# Minibinder variants against a DUF2187 domain-containing protein from Enterococcus

Target sequence: MEQINIGQTYRCQPVGTKKHVEGTIEKLYLNTALIIVTACEEEDKEWVFECNHRMIVTFNNIHAAIHAA

Starting binder sequence: SEQEKEELVENVRVYRSVVENTEVSPELAKVYVRVAKTAYGVVRAQGIKAYKGPAERFRKKIEAVEKIKDPKEKKKAALKALDEHIADIKAQ

In silico complex, binder last:
């Protein structure tokens, strides 16, 4: 099972978005992570911008790592 | 645990910072409440029984903030509610 790594980008769904986003781990806590959103669906873009791209996500809503091709 | 408490405090502080840095304007007044509701959701999502009481008290404060029409007073009330929520979490 993959360990969650600071600086790695994941497909995830933070609290408050309608869809999944891509977020880079900025900080890890016990059960949550602070992410910087790097990509999201159009319907979440205004909200992501309003949150300054910073959101909290629970570990169980962090999914596949996104690797540069 | 003290680690869980500190995590919840830090989670709420992320959203407090978002509200604090959002400008006072009629167009952005909805953001103060939406961000506060997200902070509520983060605490609830962790499912820790000890923090259900604080979360419900915070939700009621958010409902009061929603009723404020003046953007400046609404932002001020949202920040106060967030600060009181942090204190409530710490007191557990």

All structures and changes in binding described here are computational predictions, and none has been checked by measurement.

## Binder helices 1 and 2

The first design changes binder asparagine 11 to isoleucine and comes out far behind the starting sequence in the prediction, so the start remains the reference. Asn11, in helix 1, hydrogen bonds to target Thr32 and rests against target Ile56. Isoleucine keeps the Ile56 contact and reaches target Tyr29, but its side chain cannot form the hydrogen bond. Nearby, binder Glu4 gains a contact with target Leu30, while binder Glu7 loses its hold on target Asn31 and the Thr32 backbone. The lost polar interactions probably outweigh the added packing.

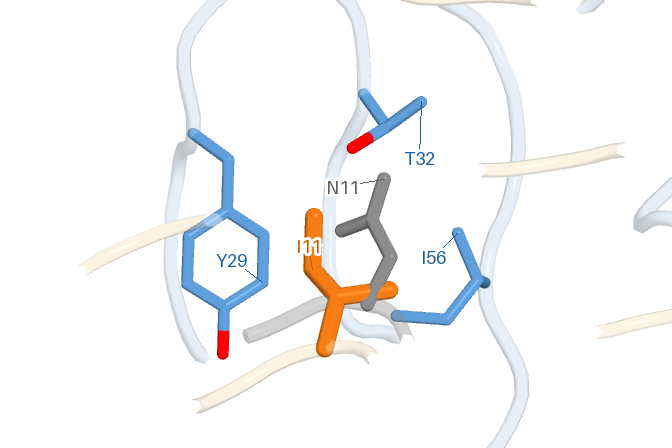
Asparagine 11 to isoleucine, with the old side chain in gray, the new one in orange, and target Tyr29, Thr32 and Ile56 in blue. Dashes in these pictures mark polar contacts in a single prediction; the text counts only contacts that most of the models share.

Mutating leucine 28 to lysine, in binder helix 2, is predicted to improve binding, and this design becomes the reference. Neither side chain makes a persistent contact with the target here, so the contacts do not explain the gain. A polar residue may simply suit this position better than a hydrophobic one.

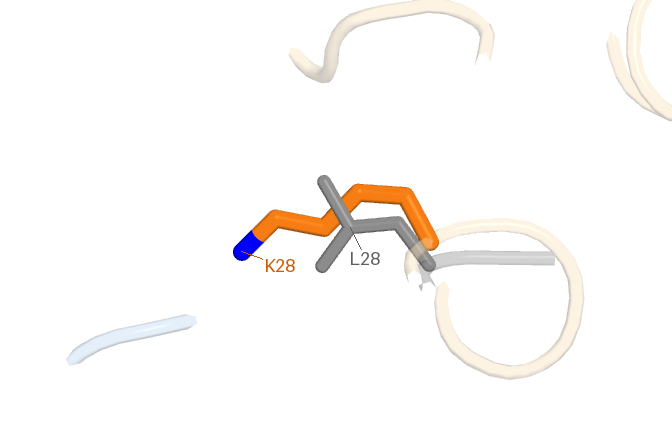
Leucine 28 to lysine, with no target residue near enough to be drawn.

Changing glutamate 7 to glycine in binder helix 1 comes out ahead in the prediction and is carried forward with Lys28. Glu7 lies against target Tyr29, Leu30, Asn31 and Thr32, hydrogen bonding to the backbone from Leu30 to Thr32 and to the Thr32 side chain. Glycine only grazes Tyr29, but contacts appear elsewhere: binder Glu4 meets target Leu30, binder Gln46 meets target Asn31, and binder Lys28 forms a salt bridge with target Glu50. Holding a charged group against this loop may cost more in lost hydration than its hydrogen bonds return.

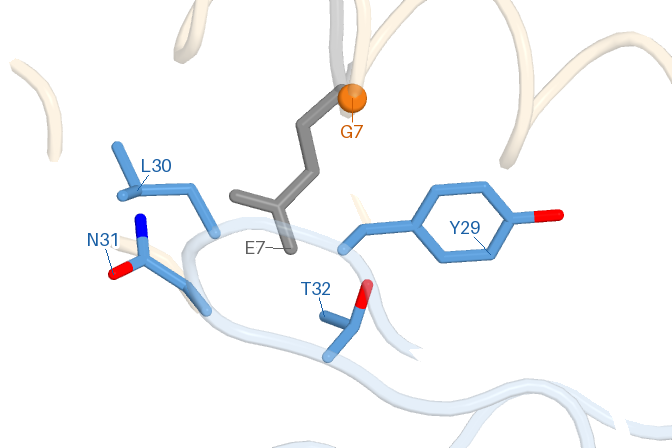
Glutamate 7 to glycine, beside target Tyr29, Leu30, Asn31 and Thr32.

## The surface around target Val15, Trp47 and Ile56

With threonine 38 mutated to isoleucine in binder helix 2, the design falls behind the reference in the prediction and is set aside. Thr38 sits against target Val15 and Trp47. Isoleucine keeps these contacts and adds target Gly16, so no lost contact accounts for the result. The larger side chain may fit less comfortably beside the target loop.

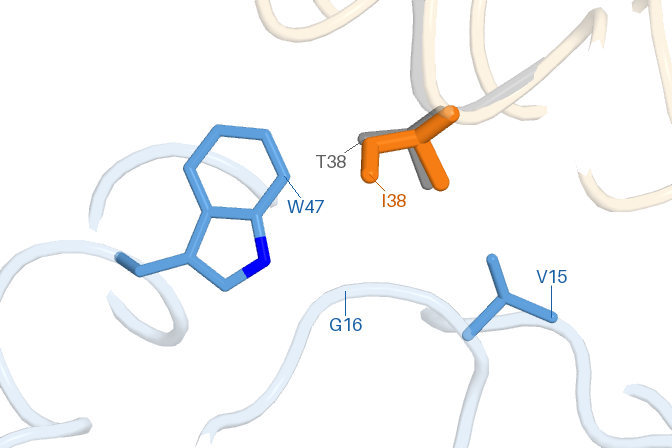
Threonine 38 to isoleucine, with target Val15, Gly16 and Trp47.

Predicted binding is essentially unchanged by mutating valine 31 to serine in binder helix 2, and the reference keeps valine. Val31 leans on target Glu50, whereas the serine hydroxyl hydrogen bonds to it. The two interactions appear to be of similar value at this site.

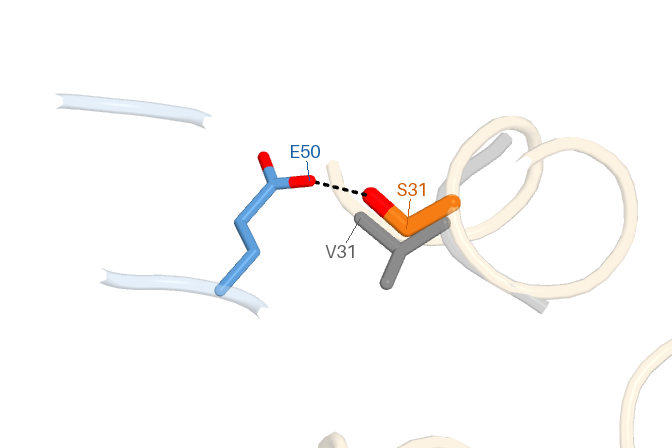
Valine 31 to serine, next to target Glu50.

The next design combines threonine 38 to methionine, glycine 41 to isoleucine and valine 42 to arginine, all in binder helix 2. It comes out far behind in the prediction and is not retained. In the reference, all three positions face target Val15: Gly41 only brushes it, Thr38 also touches target Trp47, and Val42 also touches target Ile56. The mutant cannot be placed reliably on the target, so its contacts are unknown. Added bulk and charge plausibly disrupt this hydrophobic patch, but no single mutation can be blamed.

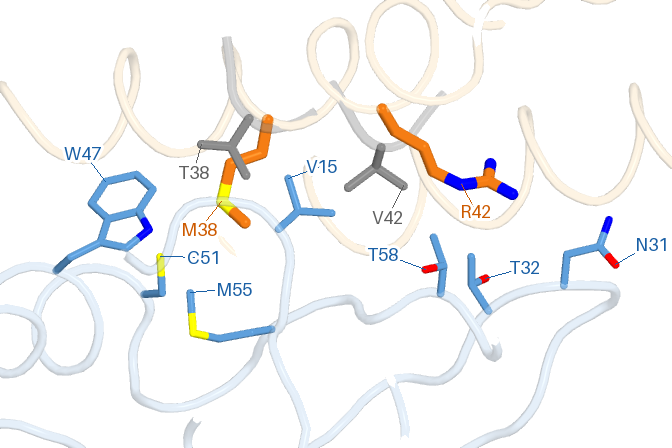
Threonine 38 to methionine and valine 42 to arginine, with target Val15, Asn31, Thr32, Trp47, Cys51, Met55 and Thr58.

Mutation of tyrosine 15 to phenylalanine in binder helix 1 is predicted to impair binding, so tyrosine stays. Both rings lie against target Ile56, but only tyrosine has the hydroxyl that hydrogen bonds to its backbone. Binder Asn11 also loses contact with target Ile56, and binder Thr38 with target Trp47. The hydroxyl therefore seems to anchor the binder to the target strand and help seat its neighbors.

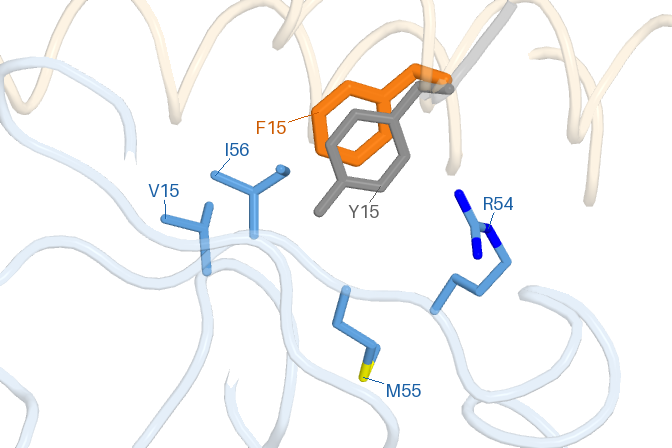
Binder tyrosine 15 to phenylalanine, with target Val15, Arg54, Met55 and Ile56.

Changing binder valine 42 to tyrosine puts the design far behind in the prediction, and the reference stands. Val42 fits against target Val15 and Ile56. Tyrosine keeps both contacts, hydrogen bonds to the backbone of each and extends to target Val57 and Thr58. However, binder Gln46 loses contact with target Asn31 and Thr32. The large ring may prop this end of helix 2 away from the target despite its own added interactions.

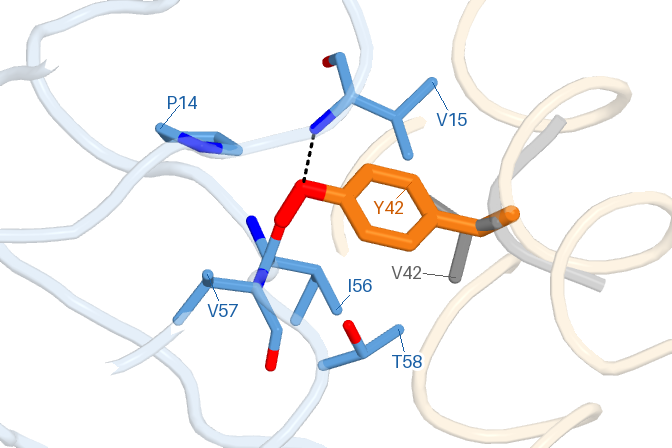
Valine 42 to tyrosine, among target Pro14, Val15, Ile56, Val57 and Thr58.

## Target Lys27 and Tyr29, and the binder's supporting helices

One design changes glutamate 10 to aspartate, valine 35 to alanine and leucine 82 to phenylalanine, in binder helices 1, 2 and 4, respectively. Together the mutations are predicted to improve binding, and all three enter the reference. Asp10 keeps the contact of Glu10 with target Tyr29 and adds a salt bridge to target Lys27. Val35 rests on target Trp47, which Ala35 scarcely reaches, and position 82 has no lasting target contact with either side chain. Binder Val14 loses contact with target Leu34, and binder Thr38 with target Trp47. This design alone cannot show which mutation brings the gain.

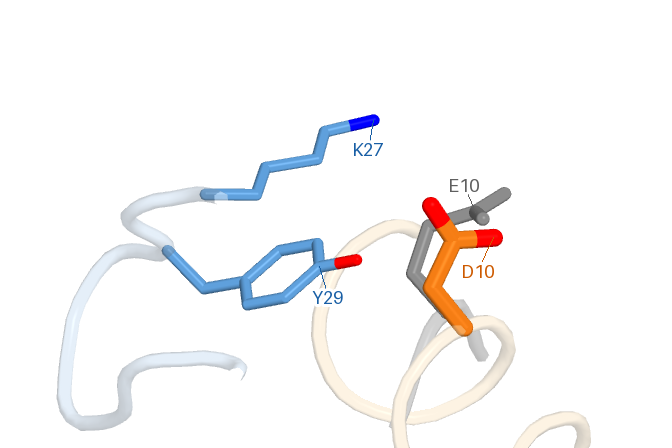
Glutamate 10 to aspartate, with target Lys27 and Tyr29.

In binder helix 3, mutating arginine 57 to lysine is predicted to impair binding severely, and arginine is kept. Both residues are positively charged and neither steadily touches the target, so the interface contacts offer no explanation. Arg57 might instead support the binder's own fold.

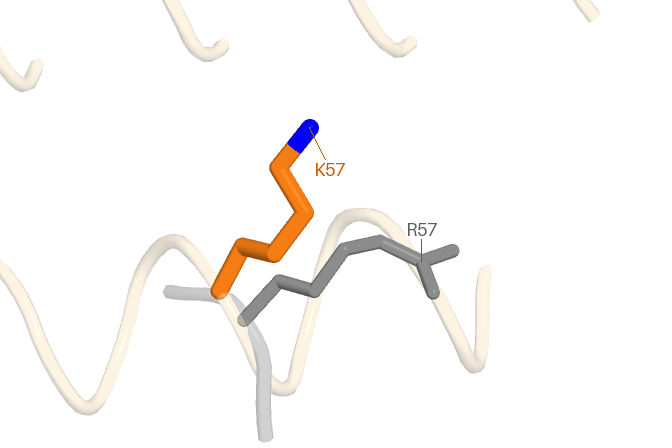
Arginine 57 to lysine, with the old binder laid onto the new pose and no target residue close enough to be drawn.

Returning binder aspartate 10 to glutamate leaves the design about level in the prediction, and Asp10 remains in the reference. The contact with target Tyr29 persists, but the salt bridge to target Lys27 disappears. Binder Asn11 and Lys28 gain packing against target Thr32 and Glu50, respectively. The Lys27 bridge thus appears dispensable, which suggests that the earlier combined gain owes more to Ala35, Phe82 or both.

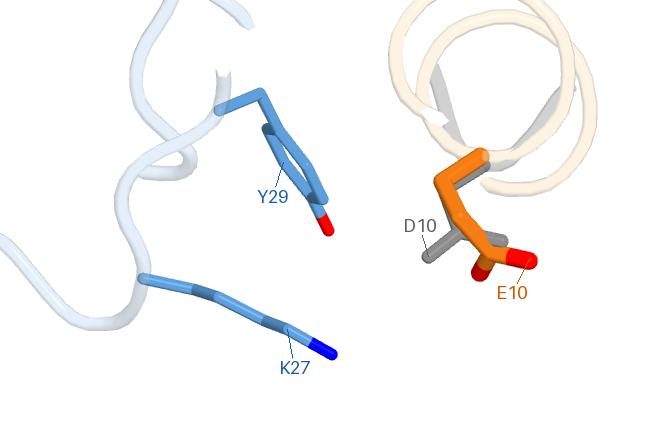
Aspartate 10 to glutamate, beside target Lys27 and Tyr29.

## The target helix and the segment from Tyr29 to Thr32

The design with valine 18 changed to glutamate in binder helix 1 comes out behind in the prediction and is dropped. Val18 touches target Cys51, while glutamate also reaches target Trp47 and Glu50. A carboxylate is probably a poor match for a site that combines nonpolar side chains with an existing negative charge.

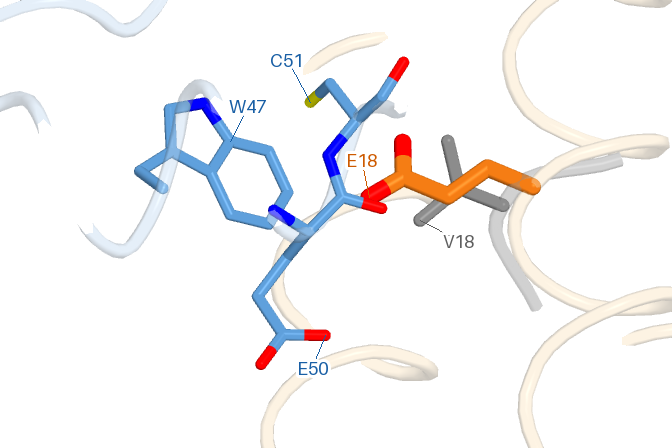
Valine 18 to glutamate, with target Trp47, Glu50 and Cys51.

Mutating binder glycine 7 to phenylalanine makes no appreciable difference to predicted binding, so glycine is retained. Where Gly7 only skims target Tyr29, the ring lies against both Tyr29 and target Leu30, and binder Lys28 gains packing against target Glu50. Because a large residue is tolerated, the earlier disadvantage of glutamate here more likely reflects its charge than its size.

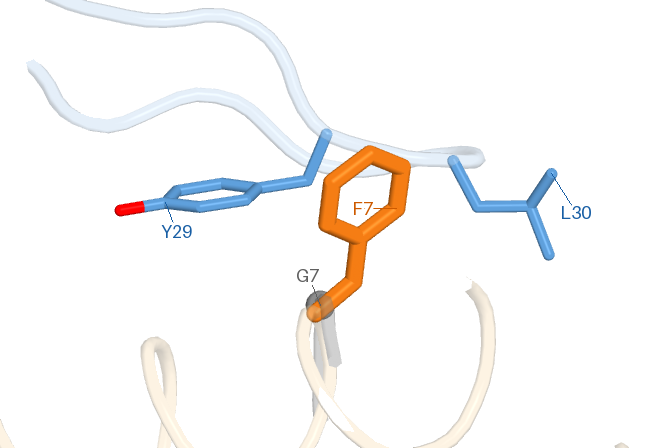
Glycine 7 to phenylalanine, with target Tyr29 and Leu30.

A change of binder lysine 28 to glutamate comes out roughly even in the prediction, and the reference keeps lysine. The salt bridge with target Glu50 gives way to neighboring negative charges, with no evident penalty. This suggests that lysine's advantage over leucine comes from polarity in general and depends little on pairing with Glu50.

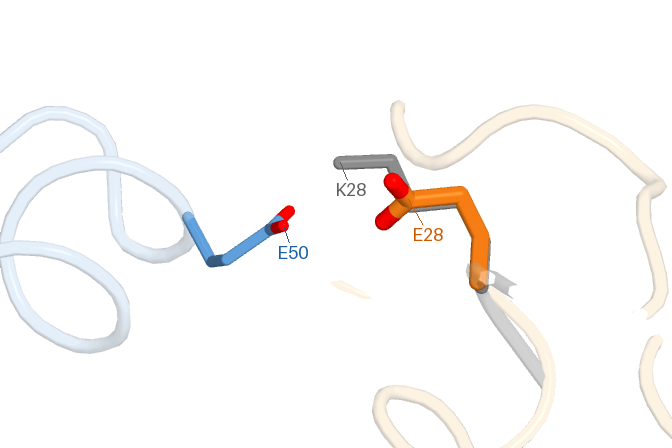
Lysine 28 to glutamate, near target Glu50.

Changing binder asparagine 11 to methionine is predicted to impair binding and is not carried forward. Methionine contacts target Tyr29, Thr32 and Ile56 but lacks asparagine's hydrogen bond to Thr32. Binder Asp10 gains a hydrogen bond to target Tyr29, while binder Val14 parts from target Ile56 and binder Gln46 from target Asn31 and Thr32. As with isoleucine, hydrophobic packing seems unable to replace the small polar side chain.

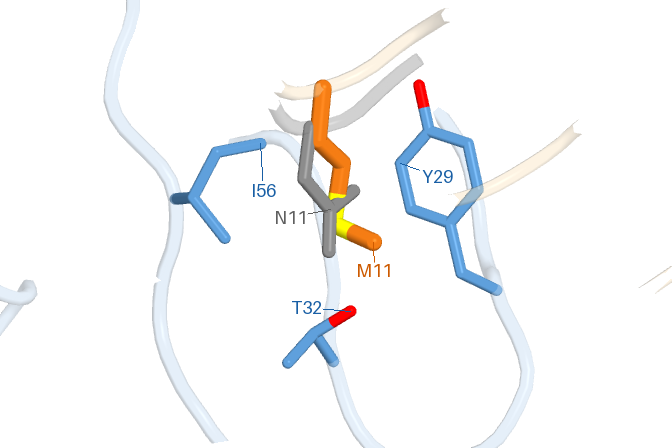
Asparagine 11 to methionine, with target Tyr29, Thr32 and Ile56.

Combining lysine 28 to arginine, alanine 35 to arginine and glutamine 46 to lysine in binder helix 2 leaves the design far behind in the prediction, and none of these is kept. In the reference, Lys28 pairs with target Glu50, Ala35 lightly touches target Trp47, and Gln46 rests on target Asn31 and Thr32. The modelled placement of the mutant is too uncertain to assign contacts. Crowding at Trp47 or added charge near Thr32 could contribute, but the effects cannot be separated.

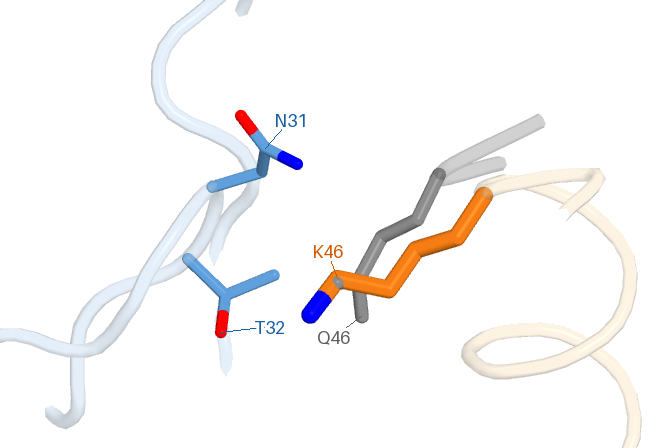
Glutamine 46 to lysine, with target Asn31 and Thr32.

## The interface as a whole

The best design overall carries glutamate 7 to glycine, glutamate 10 to aspartate, leucine 28 to lysine, valine 35 to alanine and leucine 82 to phenylalanine. It comes out far ahead of the start in the prediction, and its interface is modelled with confidence.

Final binder sequence: SEQEKEGLVDNVRVYRSVVENTEVSPEKAKVYVRAAKTAYGVVRAQGIKAYKGPAERFRKKIEAVEKIKDPKEKKKAALKAFDEHIADIKAQ

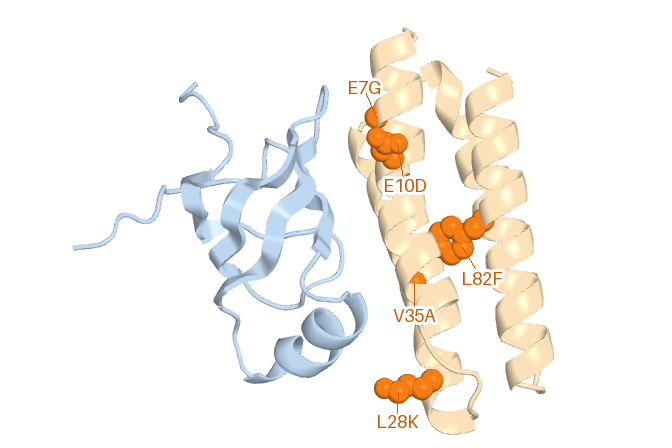
The whole final complex, with the target in pale blue, the binder in pale orange and the side chains that differ from the start as orange spheres.

The predictions favor a binder that combines specific hydrogen bonds with compact packing around target Ile56. On binder helix 1, they favor Asn11 bonded to target Thr32, Tyr15 bonded to the Ile56 backbone, and a small nonpolar residue such as Val18 against target Cys51. On helix 2, they favor the modest size of Thr38 and Val42 against target Val15. Binder Glu4, Val14, Arg34 and Gln46 also contribute contacts, with Arg34 lying on target Trp47 and hydrogen bonding to the backbone of target Gly16, although none of these is varied alone.

Other binder positions allow more freedom. Position 7 accepts glycine or phenylalanine, position 10 either acidic residue, position 28 lysine or glutamate, and position 31 valine or serine. Ala35 and Phe82 are supported only as part of a combination, and Arg57 is preferred to lysine despite making no steady target contact.

The predictions disfavor glutamate at binder positions 7 and 18, hydrophobic replacements for Asn11, loss of the Tyr15 hydroxyl, and extra bulk at positions 38 and 42. Larger side chains at positions 11, 18, 38 and 42 touch more of the target yet come out behind, so added contact alone is a poor guide to predicted binding on this surface.